Engineer: How does a nanobody grip a surface that mixes acidic side chains with exposed rings and nonpolar patches? Our target is a GntR family transcriptional regulator from Micromonosporaceae, possibly just one domain.

The target sequence is MLLSQSVINTGRANRLQGASVPIPPTMNELISDLLKRIEVGELRPGSQIPSTQELSDHYDLSLSTIHRAVARLREQGVLVGRPGRGVFVAERPQH

The starting nanobody is QVQLQESGGGLVQPGGSLRLSCAASGRTSRFYIDGWFRQAPGKGREFVASINSSGRRTDYTDSVKGRFTISRDNAKNTMYLQMNNLKPEDTATYYCARSSKLLRSINLENVDHWGQGTQVTVSS

Co-folded model of the target and the binder:
């Protein structure tokens, strides 16, 4: 199953269609996917996330949408920016 | 769990064409990279081509550029490898592969799911 029930806000609950329809990801789906990858350990605390261009290519979202999603996660303390170094997963989630 | 099933392999003369298909079924993430790998007799499995889940990003190994085209039809959950101007050195078992990891490229170390393979033989 692609979703963590405790992490995913609205998910796919109301859109249970069987067909594989190529719907571009929304910003919320991008944020949820990044949070899931952190939860399962693919993106480790202290590690650098892929560049904005790499994320744009992977998710098929504009650079501005990626930037806004990353900024939101930085505001929440999930990601941290390091000038000249990039954006990193926070070392520890703090209360 | 996704299942991948290749089809379309066969015997073809040099200069000929084949189209391989890889049908995906089962549950999968929405964000992944698919690829084709091949394994010639007595050799390791090597990268041929890749395509991301939207179909916008493709990549090819140098020896097939200009001859092979990877594509996908997401309504059918199927990716394709159009193989033109085939050469004897293209003879191999061709495997489709999927990785759901957050990557720009797919390689042997990050593949999550493999198909069972389809044989392509290019012989005069």
């Amino acid at each position: 199953m692609l979703l963590s029930q405790s992490v995913i806000n609205t998910g796919r609950a109301n859109r249970l269609q069987g067909a594989s329809v190529p719907i571009p990801p929304t910003m919320n789906e991008l944020i949820s996917d990044l949070l899931k990858r952190i939860e399962v350990g693919e993106l480790r605390p202290g590690s650098q996330i892929p560049s904005t261009q790499e994320l744009s290519d992977h998710y098929d979202l504009s650079l501005s949408t990626i930037h806004r999603a990353v900024a939101r996660l930085r505001e929440q303390g999930v990601l941290v920016g390091r000038p000249g170094r990039g954006v990193f997963v926070a070392e520890r989630p703090q209360h | 769990q996704v299942q991948l099933q290749e089809s379309g392999g066969g015997l073809v003369q040099p200069g000929g064409s084949l189209r391989l298909s890889c049908a995906a079924s089962g549950r999968t993430s929405r964000f992944y990279i698919d690829g084709w790998f091949r394994q010639a007799p007595g050799k390791g499995r090597e990268f041929v081509a890749s395509i991301n889940s939207s179909g916008r990003r493709t990549d090819y190994t140098d020896s097939v550029k200009g001859r092979f085209t990877i594509s996908r039809d997401n309504a059918k959950n199927t990716m394709y490898l159009q193989m033109n101007n085939l050469k004897p050195e293209d003879t191999a078992t061709y495997y489709c592969a999927r990785s759901s990891k957050l990557l720009r490229s797919i390689n042997l170390e990050n593949v999550d799911h493999w198909g069972q393979g389809t044989q392509v033989t290019v012989s005069s």

Analyst: It needs to complement the charges while covering the nonpolar parts. All structures and binding effects here are computed estimates, untested by experiment. Numbering is sequential along each chain, with no antibody scheme, and substitutions always refer to the binder.

Engineer: What does K101R do in CDR3?

Analyst: It ties with the starting design, which remains the current lead. Lysine and arginine both keep a positive charge here and only graze target R37, E42 and H58.

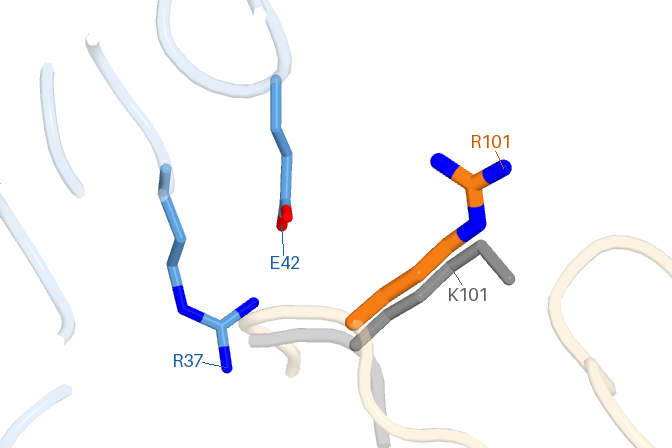
K101R is shown near target R37 and E42, with the old side chain gray, the new one orange and target residues blue. These views use one predicted model apiece and draw its polar contacts as dashes; the discussion ignores those that don't recur across predictions.

Engineer: And S100W/L102N, in the same loop?

Analyst: That mutant is inferior by the score and has no reliable placement. In the current lead, S100's backbone hydrogen-bonds to target R37, while L102 nestles among target R37, L43, P50, L55, H58 and Y59. Polar asparagine may suit that pocket poorly, or tryptophan may crowd its neighbors.

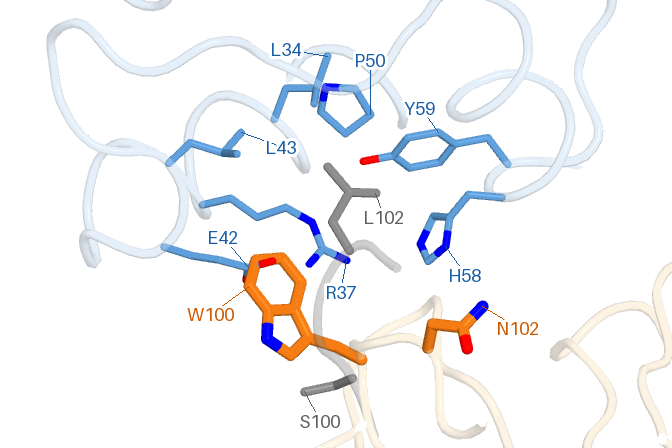
S100W/L102N is overlaid on the earlier pose, near target R37, P50, H58 and Y59.

Engineer: How does R56A/R57S/R104K fare?

Analyst: It is inferior, with an uncertain binding mode. In CDR2, R56 had a salt bridge to target D60 and R57 lay against target D57; CDR3's R104 only brushed target E54. Removing positive charges beside those aspartates is a plausible cause.

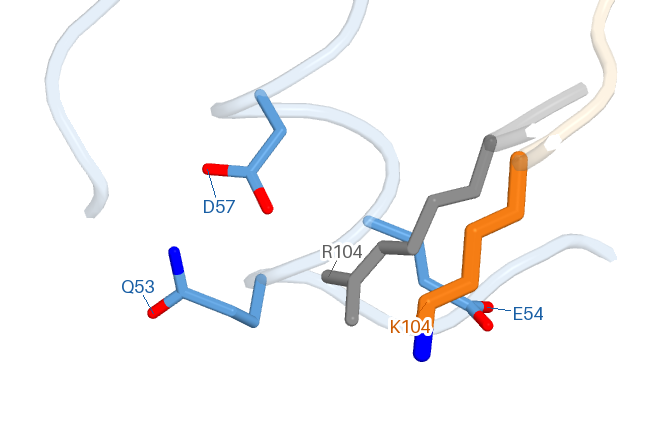
R104K is overlaid on the earlier pose, near target Q53, E54 and D57.

Engineer: What about F31L in CDR1?

Analyst: This substitution alone makes the design inferior and leaves its placement unresolved. F31 rests against target P25, D33 and Y59. Leucine is also hydrophobic, so the site probably needs the ring's broad, flat face.

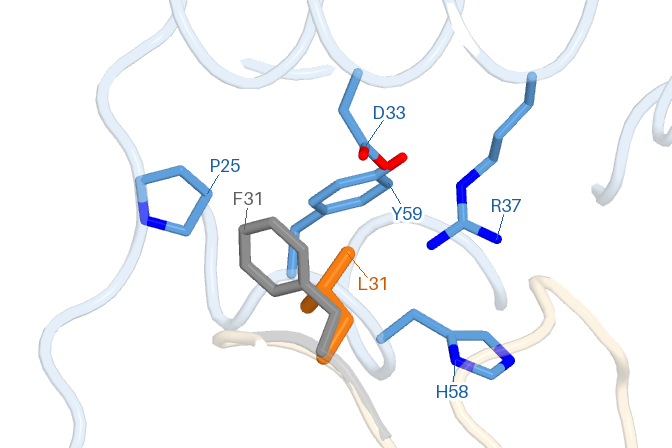
F31L is shown with target P25, D33 and Y59.

Engineer: Where does R30S/S100N/L102I rank?

Analyst: Below the current lead, with no dependable pose. CDR1's R30 had a salt bridge to target E29 and a hydrogen bond to the backbone of target I23. Serine lacks that charge and reach, and isoleucine branches differently in the L102 pocket, but neither effect is separable from S100N.

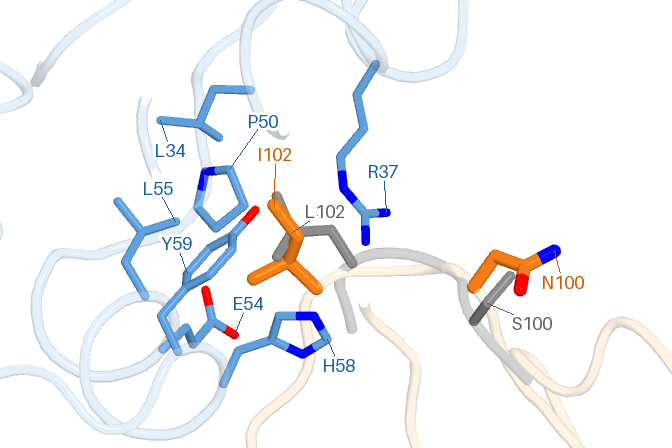
S100N/L102I is shown with target R37, P50, L55, H58 and Y59.

Engineer: What happens with F31H/L102F?

Analyst: The score rates it inferior, and the model cannot settle its position. Histidine brings a smaller, more polar ring toward target P25 and Y59, while phenylalanine adds bulk to the leucine's pocket. Either could disturb the fit.

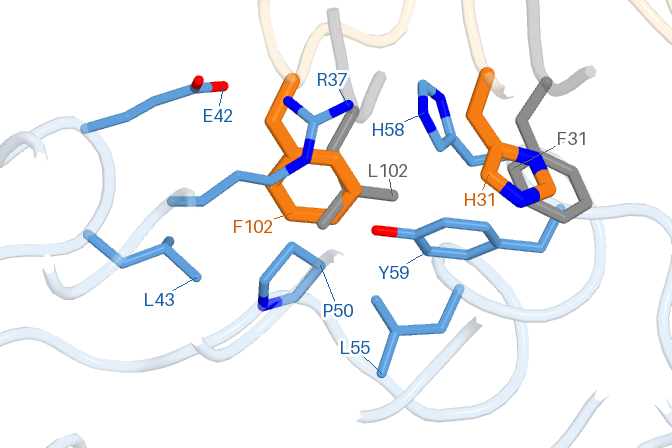
F31H/L102F is shown with target R37, P50, H58 and Y59.

Engineer: And R104Q?

Analyst: It comes out about level, so the current lead stays. Glutamine lies against target E54, which arginine only skimmed, and R30 gains contact with target P25. A positive charge at 104 seems dispensable.

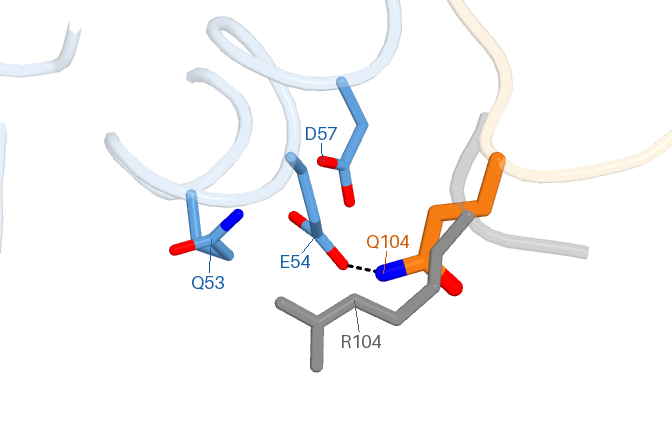
R104Q is shown beside target Q53, E54 and D57.

Engineer: How about T28V/N52P/R56E, across CDR1 and CDR2?

Analyst: Inferior, and no trustworthy complex emerges. T28 had no steady contact, and N52 only skirted target D57 and D60. R56E replaces the salt bridge to target D60 with likely repulsion, though proline could also distort the loop.

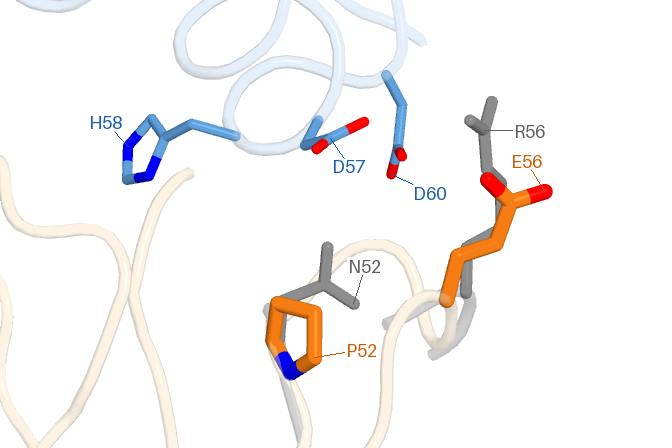
N52P/R56E is overlaid on the earlier pose, near target D57, H58 and D60.

Engineer: What does F31L/N107S give?

Analyst: An inferior mutant whose placement is uncertain. N107 in CDR3 had no steady target contact, and changing it does not make up for losing the ring against target P25, D33 and Y59.

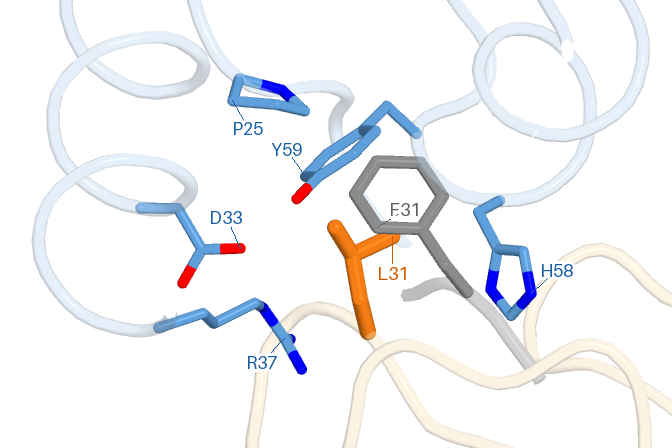
F31L is shown among target P25, D33, H58 and Y59.

Engineer: And I33T/K101R/L103I?

Analyst: This one is superior by the score and becomes the current lead. The contacts don't explain why: CDR1 position 33 still has no steady partner, 101 still grazes target R37, E42 and H58, and 103 still brushes target H58. K101R was neutral alone, so the other substitutions or the combination presumably matter.

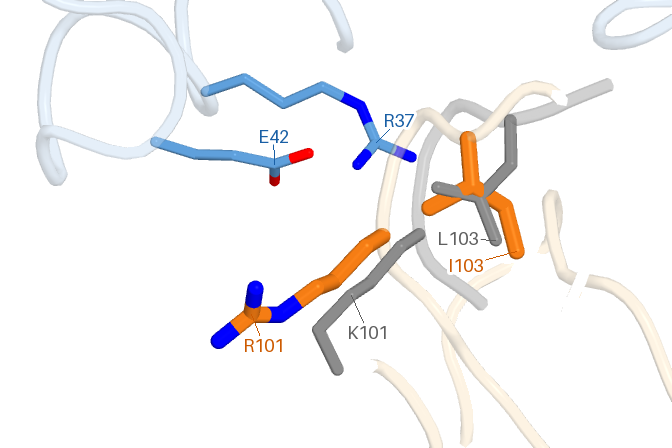
K101R/L103I is shown with target R37 and E42.

Engineer: What does N52L do on that background?

Analyst: It is far superior, and carries forward. Asparagine's hydrogen bond to the backbone of target D57 gives way to leucine lying against target D57 and H58. Binder S54 now bonds to that backbone, and R30 and F31 settle against target E29. Framework A75 loses a backbone bond to target A19, and L102 loses contact with target L43. Leucine probably helps by covering more surface while serine satisfies the polar backbone.

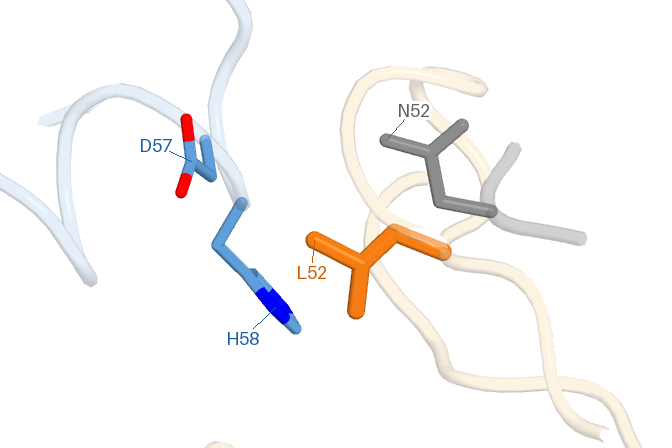
N52L is shown beside target D57 and H58.

Engineer: How does R30A/L102N compare?

Analyst: It is far inferior, with no credible docking position. Alanine cannot keep R30's bonds to target E29 and I23, and asparagine puts an amide where leucine met target P50, H58 and Y59. Both losses may contribute.

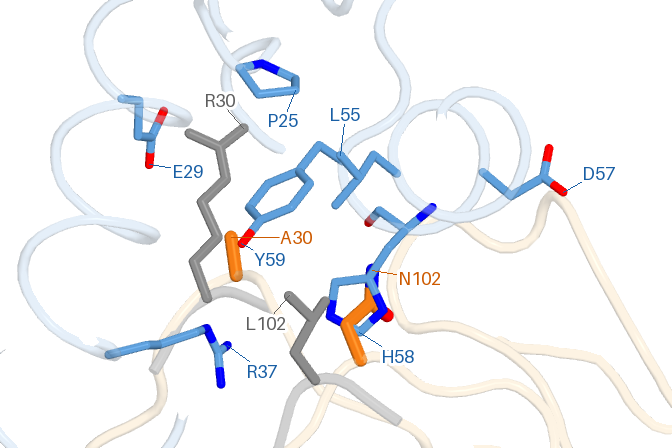
R30A/L102N is overlaid on the earlier pose, near target P25, E29, H58 and Y59.

Engineer: What about F31Y/R101H/L102M?

Analyst: The score puts it far below the current lead. Tyrosine gains target H58 and a backbone bond to target R37, but both it and R30 lose packing against target E29. Histidine touches target E42 as arginine did, and methionine adds target L34 and L55. The contacts don't explain so large a drop, and a wider reach clearly guarantees no gain.

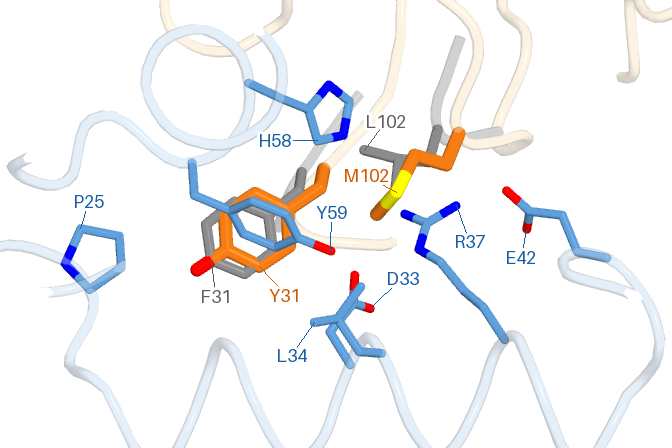
F31Y/L102M is shown with target P25, D33, L34, R37 and Y59.

Engineer: And F31W?

Analyst: Essentially unchanged, so F31 stays. The pose shifts, and tryptophan keeps target P25, D33 and Y59 while exchanging target E29 for H58; R30 also loses its packing against E29. Another broad ring appears acceptable here.

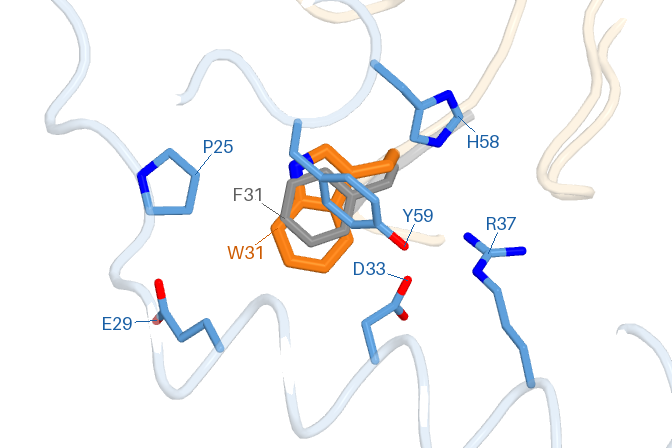
F31W is shown with target P25, E29, D33, H58 and Y59.

Engineer: How does R104K/I106L do in CDR3?

Analyst: It is superior and takes over as the current lead. Lysine stays against target E54 without the salt bridge arginine had formed by this stage, and 106 has no steady contact before or after. The pose shifts, easing R30 and F31 out of their packing against target E29. These contacts don't account for the gain, and neither substitution can be credited alone.

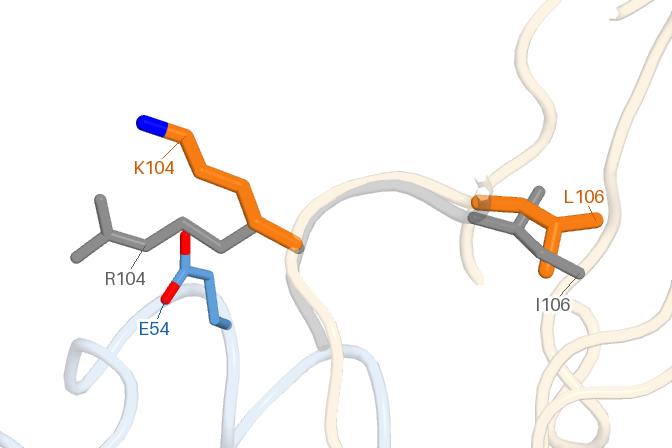
R104K/I106L is shown near target E54, with the old binder overlaid on the new pose.

Engineer: What about S29F/F31L/I103T?

Analyst: That mutant is far inferior, with a shifted pose. CDR1 position 29 gains contact with target K36, and threonine keeps 103's backbone bond to target H58. But leucine at 31 touches only target H58 and Y59, giving up P25, D33 and a backbone bond to R37. Binder R56 also loses a hydrogen bond to target S56. F31L is the likeliest cause, given its effect alone.

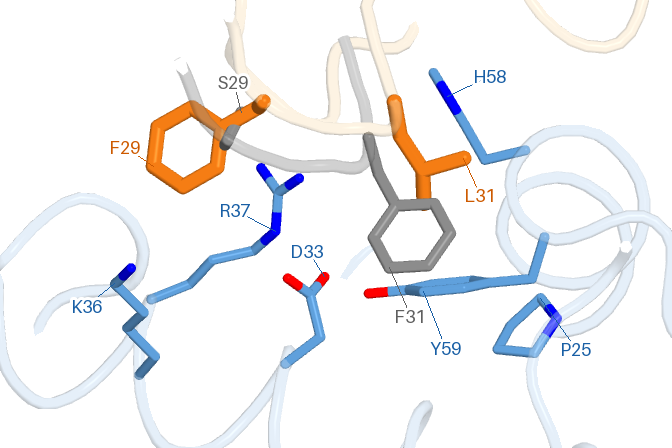
S29F/F31L is shown with target P25, D33, K36, H58 and Y59.

Engineer: And I103R?

Analyst: Far inferior by the score. Isoleucine's backbone hydrogen-bonds to target H58, whereas with arginine the pose moves and only a glancing contact remains. The long, charged side chain may unsettle the loop next to L102.

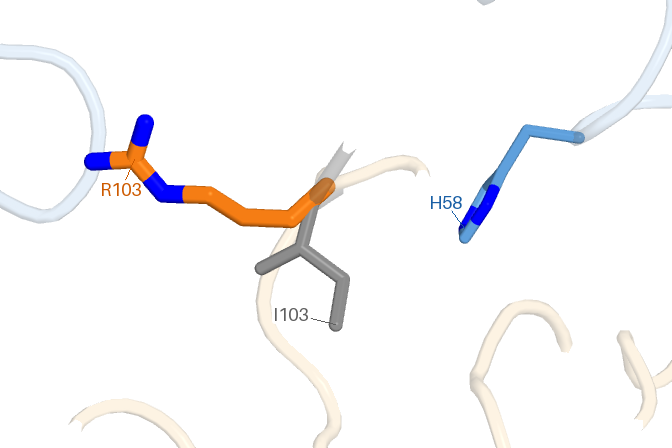
I103R is shown beside target H58.

Engineer: Which design is best overall?

Analyst: The one carrying I33T/N52L/K101R/L103I/R104K/I106L, which is far superior to the start by the score and has a confidently predicted interface.

Its sequence is QVQLQESGGGLVQPGGSLRLSCAASGRTSRFYTDGWFRQAPGKGREFVASILSSGRRTDYTDSVKGRFTISRDNAKNTMYLQMNNLKPEDTATYYCARSSRLIKSLNLENVDHWGQGTQVTVSS

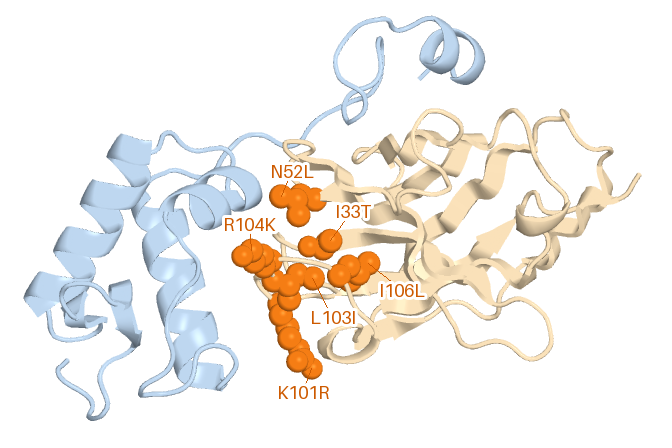
The final complex shows the target in pale blue, the binder in pale orange and the side chains that differ from the start as orange spheres.

Engineer: What does this target want from a binder?

Analyst: The predictions favor a hydrophobic center bordered by positive charges. The clearest cases are a broad aromatic ring at binder 31, phenylalanine or tryptophan, against target P25, D33 and Y59, and leucine at 52 against target D57 and H58.

They also favor L102 among target R37, P50, H58 and Y59, R30 pairing with target E29, and R56 pairing with target D57 and D60, although these positions only change alongside others. Backbone hydrogen bonds from binder 100, 102 and 103 to target R37, E42 and H58 secure CDR3, while framework D73, N74 and A75 meet the target loop at S20 and P22.

Position 101 accepts lysine or arginine, and 104 tolerates glutamine. The predictions argue against leucine at 31 and arginine at 103 and, less directly, against a polar side chain at 102 or removing the positive charges at 30 and 56.